Substitutions in a nanobody designed against a FeoA-like protein

The target is the ferrous iron transporter FeoA-like domain-containing protein.

Target sequence: MQTLREAKCGQTVTVVKITGEGATKRRIMDMGITKGTQIYIRKVAPLGDPVEVTVRGYELSIRKADAEIILVE

Starting nanobody, numbered sequentially along the chain: EVQLVESGGGLVQPGGSLRLSCAASGRTSNLAIMAWYRQAPGKGRELVAGILITGSTYYADSVKGRFTISRDNAKNTLYLQMNSLRPEDTAVYYCAAAHKAYLGDPGGGEADYDYWGQGTLVTVSS

A model of the two together, with the target as the first chain:
């Protein structure tokens, strides 16, 4: 189990848990990222920030702070 | 390329209702996010509501419980149902859309949208 920030380009991972709290967790869940959601890692920018993914049929750019609280397998 | 055209604005009394429409044309099949923004005279443009292609919605605190955003995928049309209107809701309302959504972008929400309509005026006055 790892965070979304640590996932490698070209992999599809499955969300296990969001560890953040409050407004940050709500924003992530509003984007459609919940337990069981599959995320394809399209590209990771320098220093791991941002992580560019495809999720639920759309493209999403995720800052490292948010990627670090999304646990995946 | 996407074109957005708003309609449904007008003059309405406080407590009244209006429904705004935004027709999208062009390459609409992969729009990740659509949103309504508004700009009151002399103010900056502010988010009103947004909807993801997944159906998830979000609202500015000032409109929660009064406004409802929705999207008709068959018609490529975005809607904003505005109830219990107040003078403070007076603004030009803009439809916005983008092919990529952003989470945690320090650049701000407005810059994340690639396509904008011309706006439709809503005036709430006695």
């Amino acid at each position: 189990m790892q965070t979304l920030r640590e996932a490698k380009c070209g992999q599809t991972v499955t969300v296990v848990k969001i560890t953040g709290e409050g407004a940050t967790k709500r924003r992530i869940m509003d984007m459609g990222i919940t337990k069981g959601t599959q995320i394809y890692i399209r590209k990771v920018a320098p220093l791991g920030d941002p992580v560019e993914v495809t999720v639920r049929g759309y493209e999403l750019s995720i800052r490292k702070a948010d990627a670090e609280i999304i646990l995946v397998e | 390329e996407v074109q957005l055209v708003e309609s449904g604005g007008g003059l309405v009394q406080p407590g009244g209702s209006l429904r705004l429409s935004c027709a999208a044309s062009g390459r609409t099949s992969n729009l990740a996010i659509m949103a309504w923004y508004r700009q009151a005279p002399g103010k900056g443009r502010e988010l009103v509501a947004g909807i993801l292609i997944t159906g998830s919605t979000y609202y500015a605190d000032s409109v929660k419980g009064r406004f409802t955003i929705s999207r008709d995928n068959a018609k490529n049309t975005l809607y904003l149902q505005m109830n219990s209107l107040r003078p403070e809701d007076t603004a030009v309302y803009y439809c916005a859309a983008a092919h990529k959504a952003y989470l945690g972008d320090p650049g701000g929400g407005e810059a994340d949208y690639d396509y904008w309509g011309q706006g439709t005026l809503v005036t709430v006055s006695s």

All structures are computed, and each effect comes from comparing predicted interfaces, with nothing measured.

The first variant has serine in place of Lys100 and arginine in place of Leu103, both in the binder's CDR3 loop. Lys100 forms a salt bridge with target Glu52, touches Glu59 and lies near the like-charged Arg42. Leu103 rests against target Ile28, Ile62 and Asp66, and its backbone hydrogen-bonds to that of Ser61. Predicted affinity for the target worsens sharply, and the starting design remains the baseline. No reliable pose emerges. Removing a salt bridge and putting a charge among hydrophobic side chains could each be responsible.

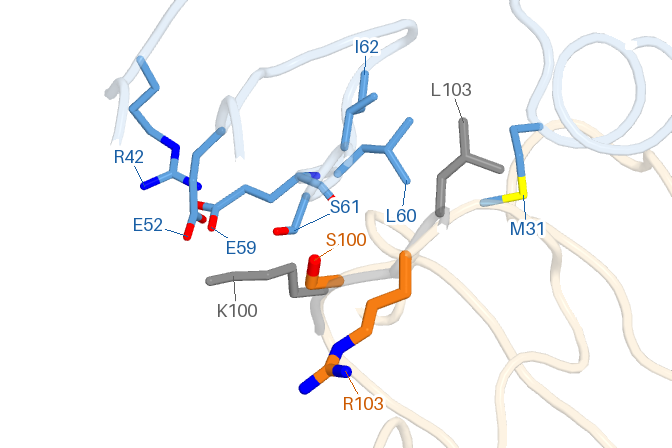
Arginine in place of Leu103 and serine in place of Lys100 are laid onto the earlier pose near target Met31, Glu52 and Ile62, with old side chains gray, new ones orange and target residues blue. Here and below, any dashes link polar atoms that lie close in one sampled model; the text goes by what most predictions agree on, which may be fewer bonds.

The next variant has alanine in place of Ser56, a CDR2 residue that hydrogen-bonds to the backbone of target Asp30. In silico, this substitution should raise affinity, and the variant becomes the baseline. Ala56 lies against Asp30, while binder Thr54 takes over the hydrogen bond and leaves target Arg56 and Tyr58 for Met31. Binder Ala101 also loses contact with target Tyr58. Removing the hydroxyl may let CDR2 settle more favorably against the target helix that carries Asp30 and Met31.

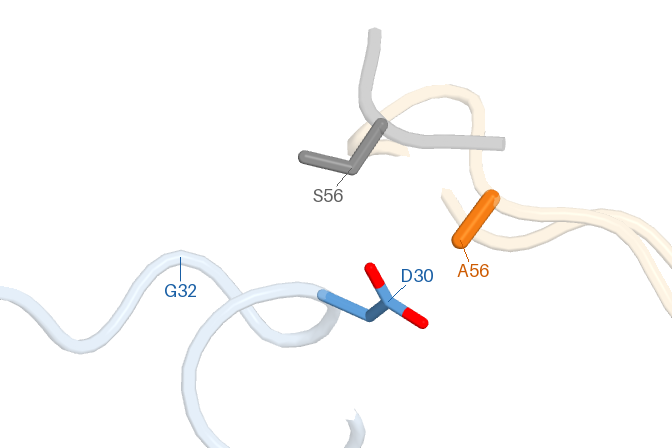
Alanine in place of Ser56 is shown with target Asp30 and Gly32.

Threonine in place of Lys100 is then paired with phenylalanine in place of Leu103. In the baseline, the lysine meets target Glu52 and Glu59, and the leucine meets target Arg27, Ile28, Ile62 and Asp66. When these substitutions enter the binder, predicted affinity falls steeply. Thr100 hydrogen-bonds to target Glu59 and touches Leu60 but cannot form the salt bridge. Phe103 keeps the leucine's contacts and adds target Met31. The lost charge pair or crowding by the ring may outweigh these additions.

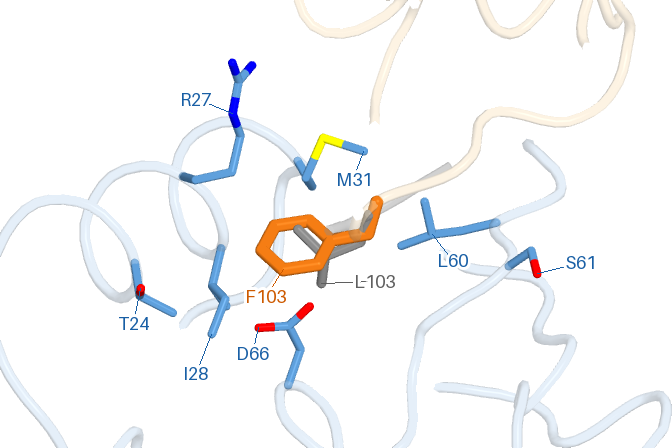
Phenylalanine in place of Leu103 is shown with target Arg27, Ile28, Met31 and Asp66.

Farther along CDR3, a variant has asparagine in place of both Pro106 and Gly109. The proline only grazes target Arg27, and the glycine has no lasting contact. Against the target, the pair makes for a better predicted binder and is carried into the baseline. Neither asparagine engages the target steadily, but the backbone of binder Leu103 gains a hydrogen bond to the backbone of target Arg63, and that of binder Gly104 bonds to target Asp66. The benefit is probably indirect, through loop shape, and cannot be assigned to either substitution.

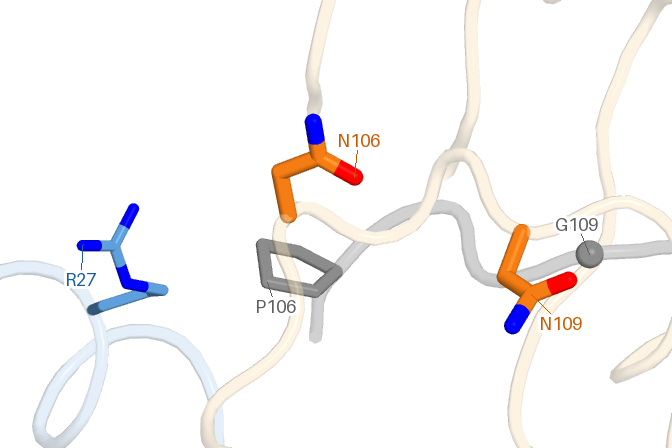
Asparagines in place of Pro106 and Gly109 are shown with target Arg27.

In the same stretch, serine in place of Asp105 accompanies aspartate in place of Gly108. Asp105 forms a salt bridge with target Arg63, whereas Gly108 has no regular partner on the target. Predicted affinity improves, and this variant becomes the baseline. Neither new residue holds a contact, and the salt bridge disappears along with the recently gained hydrogen bonds to target Arg63 and Asp66. Binder Leu103, however, now reaches target Met31. Better hydrophobic seating may compensate for the polar losses, although the contacts do not fully explain the gain.

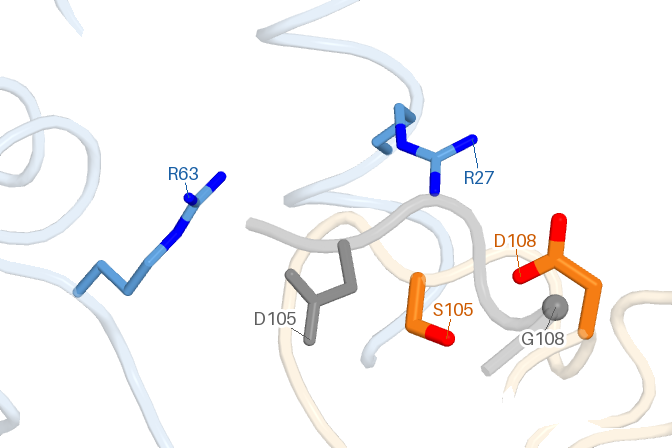
Serine in place of Asp105 and aspartate in place of Gly108 are shown with target Arg27 and Arg63.

Another variant has proline in place of Tyr102, a CDR3 residue that leans on target Ser61. In silico, the substitution should lower affinity greatly, and it is dropped. The binder can no longer be placed with confidence. Its residues 101 and 103 normally pair with a target strand through backbone hydrogen bonds, and a proline between them plausibly distorts that pairing while also removing the aromatic contact.

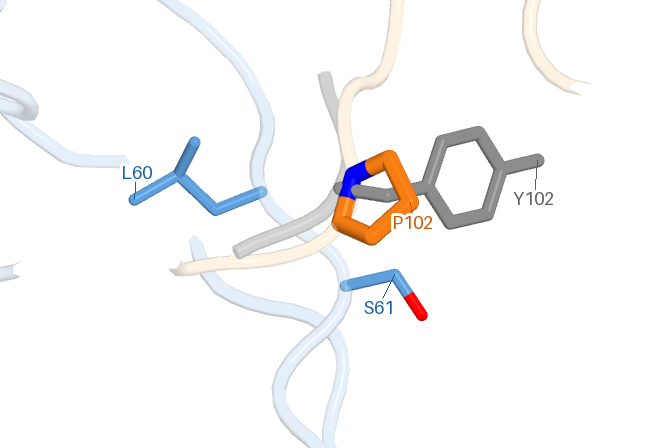
Proline in place of Tyr102 is shown with target Leu60 and Ser61.

In CDR2, lysine in place of Thr54 changes the residue that hydrogen-bonds to the backbone of target Asp30 and touches Met31. With this lysine in the binder, modelled affinity falls sharply. Both interactions vanish, and Lys54 lies against target Arg56 instead. The likely cost is the lost hold on the helix, together with repulsion between neighboring positive charges.

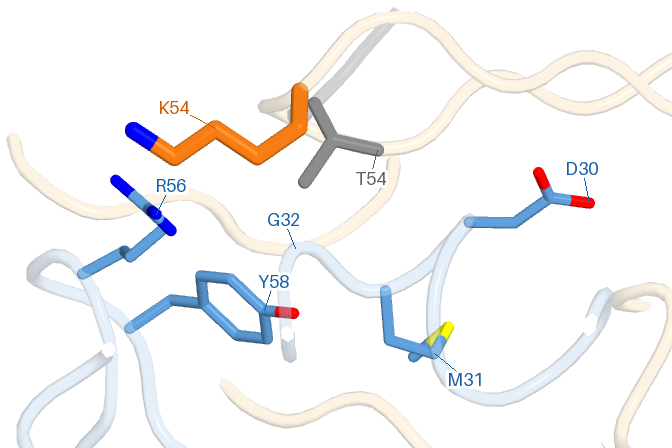
Lysine in place of Thr54 is shown with target Asp30, Met31 and Arg56.

Valine in place of Ala56 is next combined with aspartate in place of Ala101. Ala56 touches target Asp30, and Ala101 pairs its backbone with target Glu59 and Ser61. The combination makes for a far worse predicted binder. No dependable pose is found, so the cause is uncertain. Valine may crowd the helix, and aspartate would bring negative charge close to target Glu59.

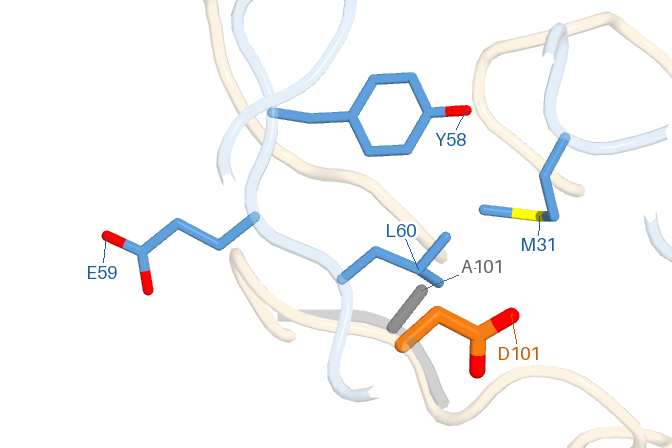
Aspartate in place of Ala101 is shown with target Met31, Tyr58, Glu59 and Leu60.

A further variant has aspartate in place of Asn30 in the binder's CDR1 and threonine in place of Ser105 in CDR3. Asn30 just brushes target Gly57, and Ser105 makes no sustained contact. Predicted affinity is roughly maintained, and the baseline is kept. The new aspartate likewise skims Gly57, and the threonine finds no steady partner. Both positions appear peripheral enough to accept modest changes.

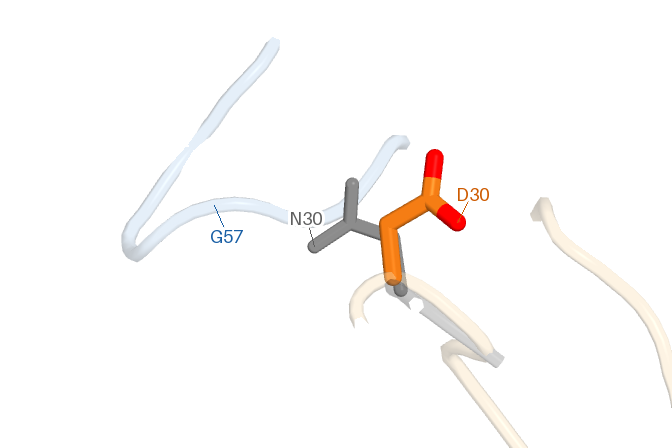
Aspartate in place of binder Asn30 is shown with target Gly57.

Valine in place of Leu103 follows, with glycine in place of Ser105. The leucine contacts target Ile28, Met31, Ile62 and Asp66, while the serine is largely free of the target. In silico, the pair should lower affinity, and it is not retained. Val103 keeps these partners and the backbone bond to target Ser61. Both it and binder Lys100 gain contact with target Leu60, and Gly105 grazes target Arg27. The shorter, branched valine may fill the hydrophobic patch less well, or glycine may loosen the loop.

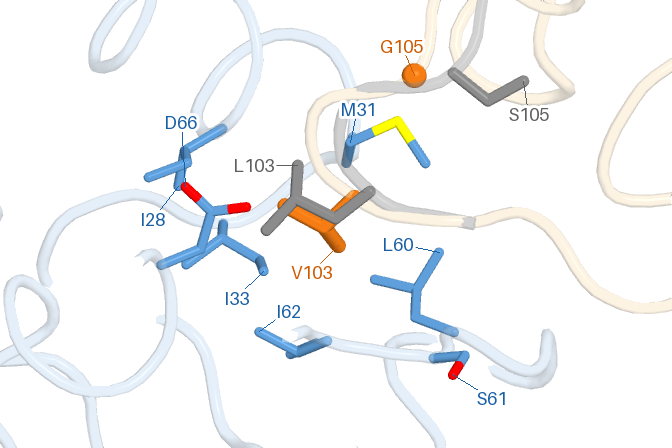
Valine in place of Leu103 and glycine in place of Ser105 are shown with target Ile28, Met31, Leu60 and Ile62.

A related variant has valine in place of Leu103, on that same patch, and arginine in place of the unengaged Ser105. When the binder carries these substitutions, expected affinity falls. Val103 makes the same contacts as in the preceding variant, and Arg105 has no stable partner. Binder Leu52 adds target Asp30, and binder Lys100 adds target Leu60 and Ser61. A similar loss with very different residues at position 105 suggests that valine is the cause, although it is not tested alone.

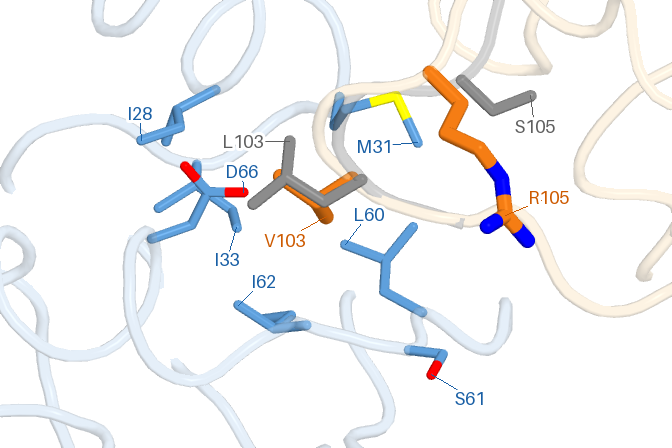
Valine in place of Leu103 and arginine in place of Ser105 are shown with target Ile28, Met31, Ile62 and Asp66.

Tyrosine in place of Ala56 changes the CDR2 side chain resting on target Asp30. Against the target, this makes for a much worse predicted binder. Tyr56 still touches Asp30, but binder Thr54 loses its hydrogen bond to that residue and its contact with target Met31, meeting target Tyr58 instead. Binder Lys100 again adds target Leu60 and Ser61. The large ring probably displaces CDR2 from the position that alanine allows.

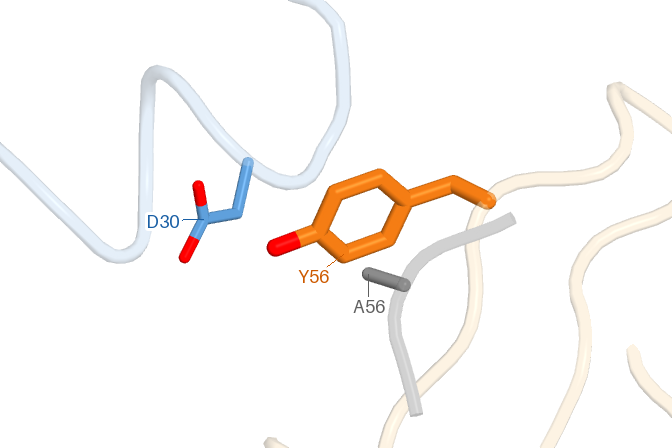
Tyrosine in place of Ala56 is shown with target Asp30.

The next variant has valine in place of Ala101, whose backbone bonds to target Glu59 and Ser61. Computed affinity for the target worsens, and the baseline stands. The backbone bonds persist, and Val101 adds a contact with target Tyr58. The contacts alone do not explain the loss, but a branched side chain may fit poorly where the two backbones run close together.

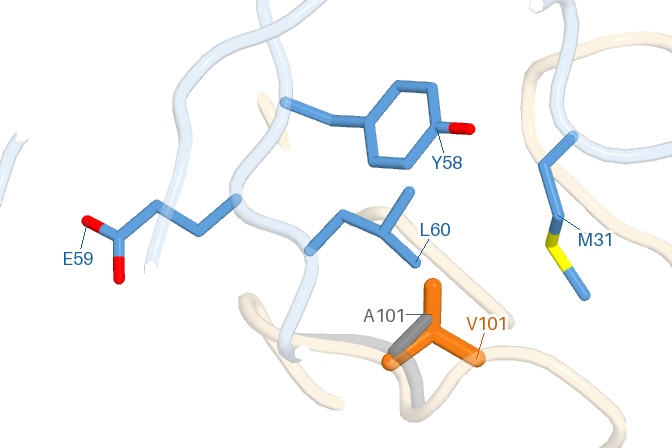
Valine in place of Ala101 is shown with target Met31, Tyr58, Glu59 and Leu60.

Tyrosine in place of Thr54 is then joined to valine in place of Leu103. Thr54 engages target Asp30 and Met31, and Leu103 covers target Ile28, Met31, Ile62 and Asp66. In silico, these substitutions should lower affinity severely. Tyr54 lies against target Gly32 and Arg56, without the hydrogen bond to Asp30, and Val103 exchanges target Met31 for Leu60. Neither position now touches Met31. The loss exceeds that of the other Val103 variants, which suggests an added cost from replacing the threonine.

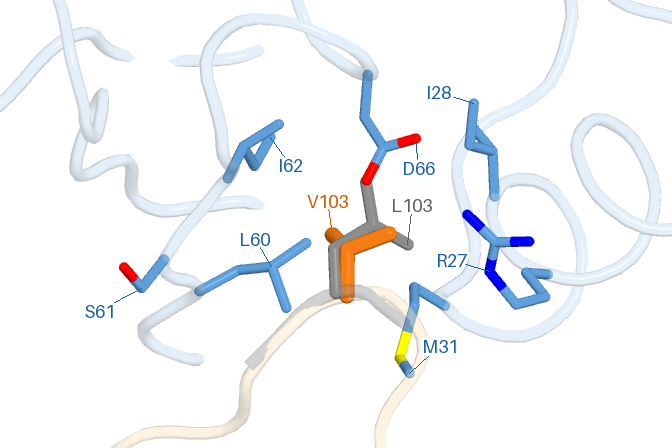
Valine in place of Leu103 is shown with target Ile28, Met31, Leu60 and Ile62.

Another pairing puts valine in place of Ala56 and leucine in place of Tyr102, residues that touch target Asp30 and Ser61, respectively. With both in the binder, predicted affinity falls a long way. Each new side chain keeps its predecessor's partner, and binder Lys100 adds target Leu60 and Ser61, but binder Thr54 loses target Met31. Extra bulk at position 56 may again disturb CDR2, though loss of the aromatic ring at 102 could also contribute.

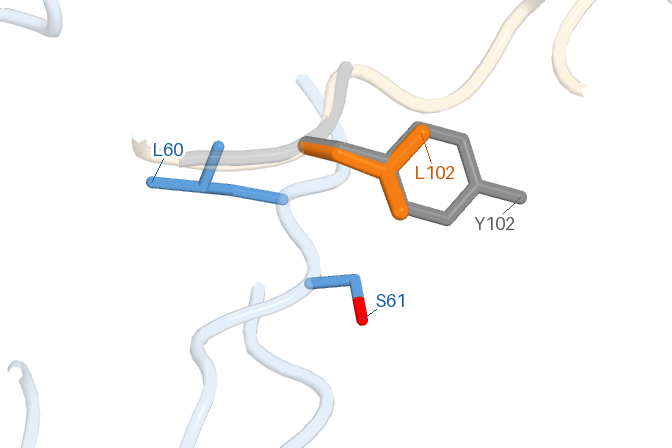
Leucine in place of Tyr102 is shown with target Leu60 and Ser61.

Asparagine in place of Ala101 puts a polar side chain on the residue that pairs with target Glu59 and Ser61. This makes for a worse predicted binder. The backbone bonds remain, the binder's own Tyr58 gains a hydrogen bond to target Asp30, and binder Leu103 adds target Leu60. These gains do not account for the decline, but the similar result with valine suggests that space at position 101 is limited.

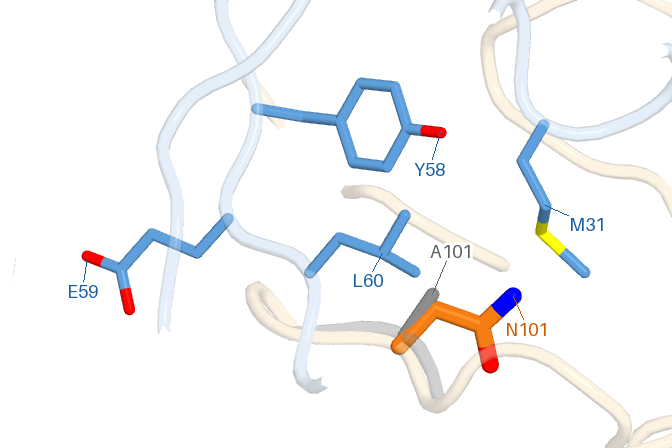
Asparagine in place of Ala101 is shown with target Met31, Tyr58, Glu59 and Leu60.

The best design overall carries alanine in place of Ser56, serine in place of Asp105, asparagine in place of Pro106, aspartate in place of Gly108 and asparagine in place of Gly109. It is predicted to bind far better than the starting nanobody, and its interface is modelled with confidence.

Final sequence: EVQLVESGGGLVQPGGSLRLSCAASGRTSNLAIMAWYRQAPGKGRELVAGILITGATYYADSVKGRFTISRDNAKNTLYLQMNSLRPEDTAVYYCAAAHKAYLGSNGDNEADYDYWGQGTLVTVSS

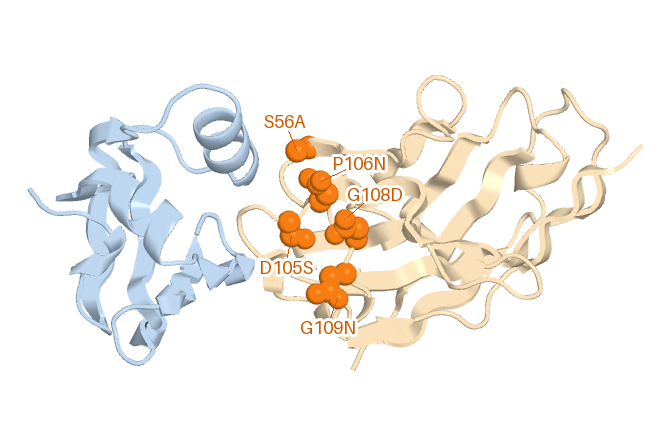
The whole final complex is shown with the target pale blue, the binder pale orange and the side chains that differ from the start as orange spheres.

The predictions favor a binder whose CDR3 pairs its backbone with the target strand at Glu59 and Ser61. Within that loop they favor a small alanine at 101, where valine and asparagine each do worse, and a leucine at 103 against target Ile28, Met31 and Ile62. They also support keeping a positive lysine at 100 for target Glu52 and a tyrosine at 102 over target Ser61. The preferences at 100 and 103 rest on combined substitutions, as does the preference for tyrosine over leucine at 102.

In CDR2, the predictions favor alanine at 56 and threonine at 54, which together fit the target helix at Asp30 and Met31. Binder Leu52 also touches Met31, and binder Ala32 and Ile53 touch target Tyr58, though these nonpolar positions are untested. Binder positions 105, 106, 108 and 109 make little direct contact, yet polar substitutions there improve predicted binding, probably by reshaping the loop. The predictions disfavor bulk at 56 or 101, a long positive or large aromatic side chain at 54, and proline at 102. Added contacts alone are a poor guide, since several variants gain them while losing predicted affinity.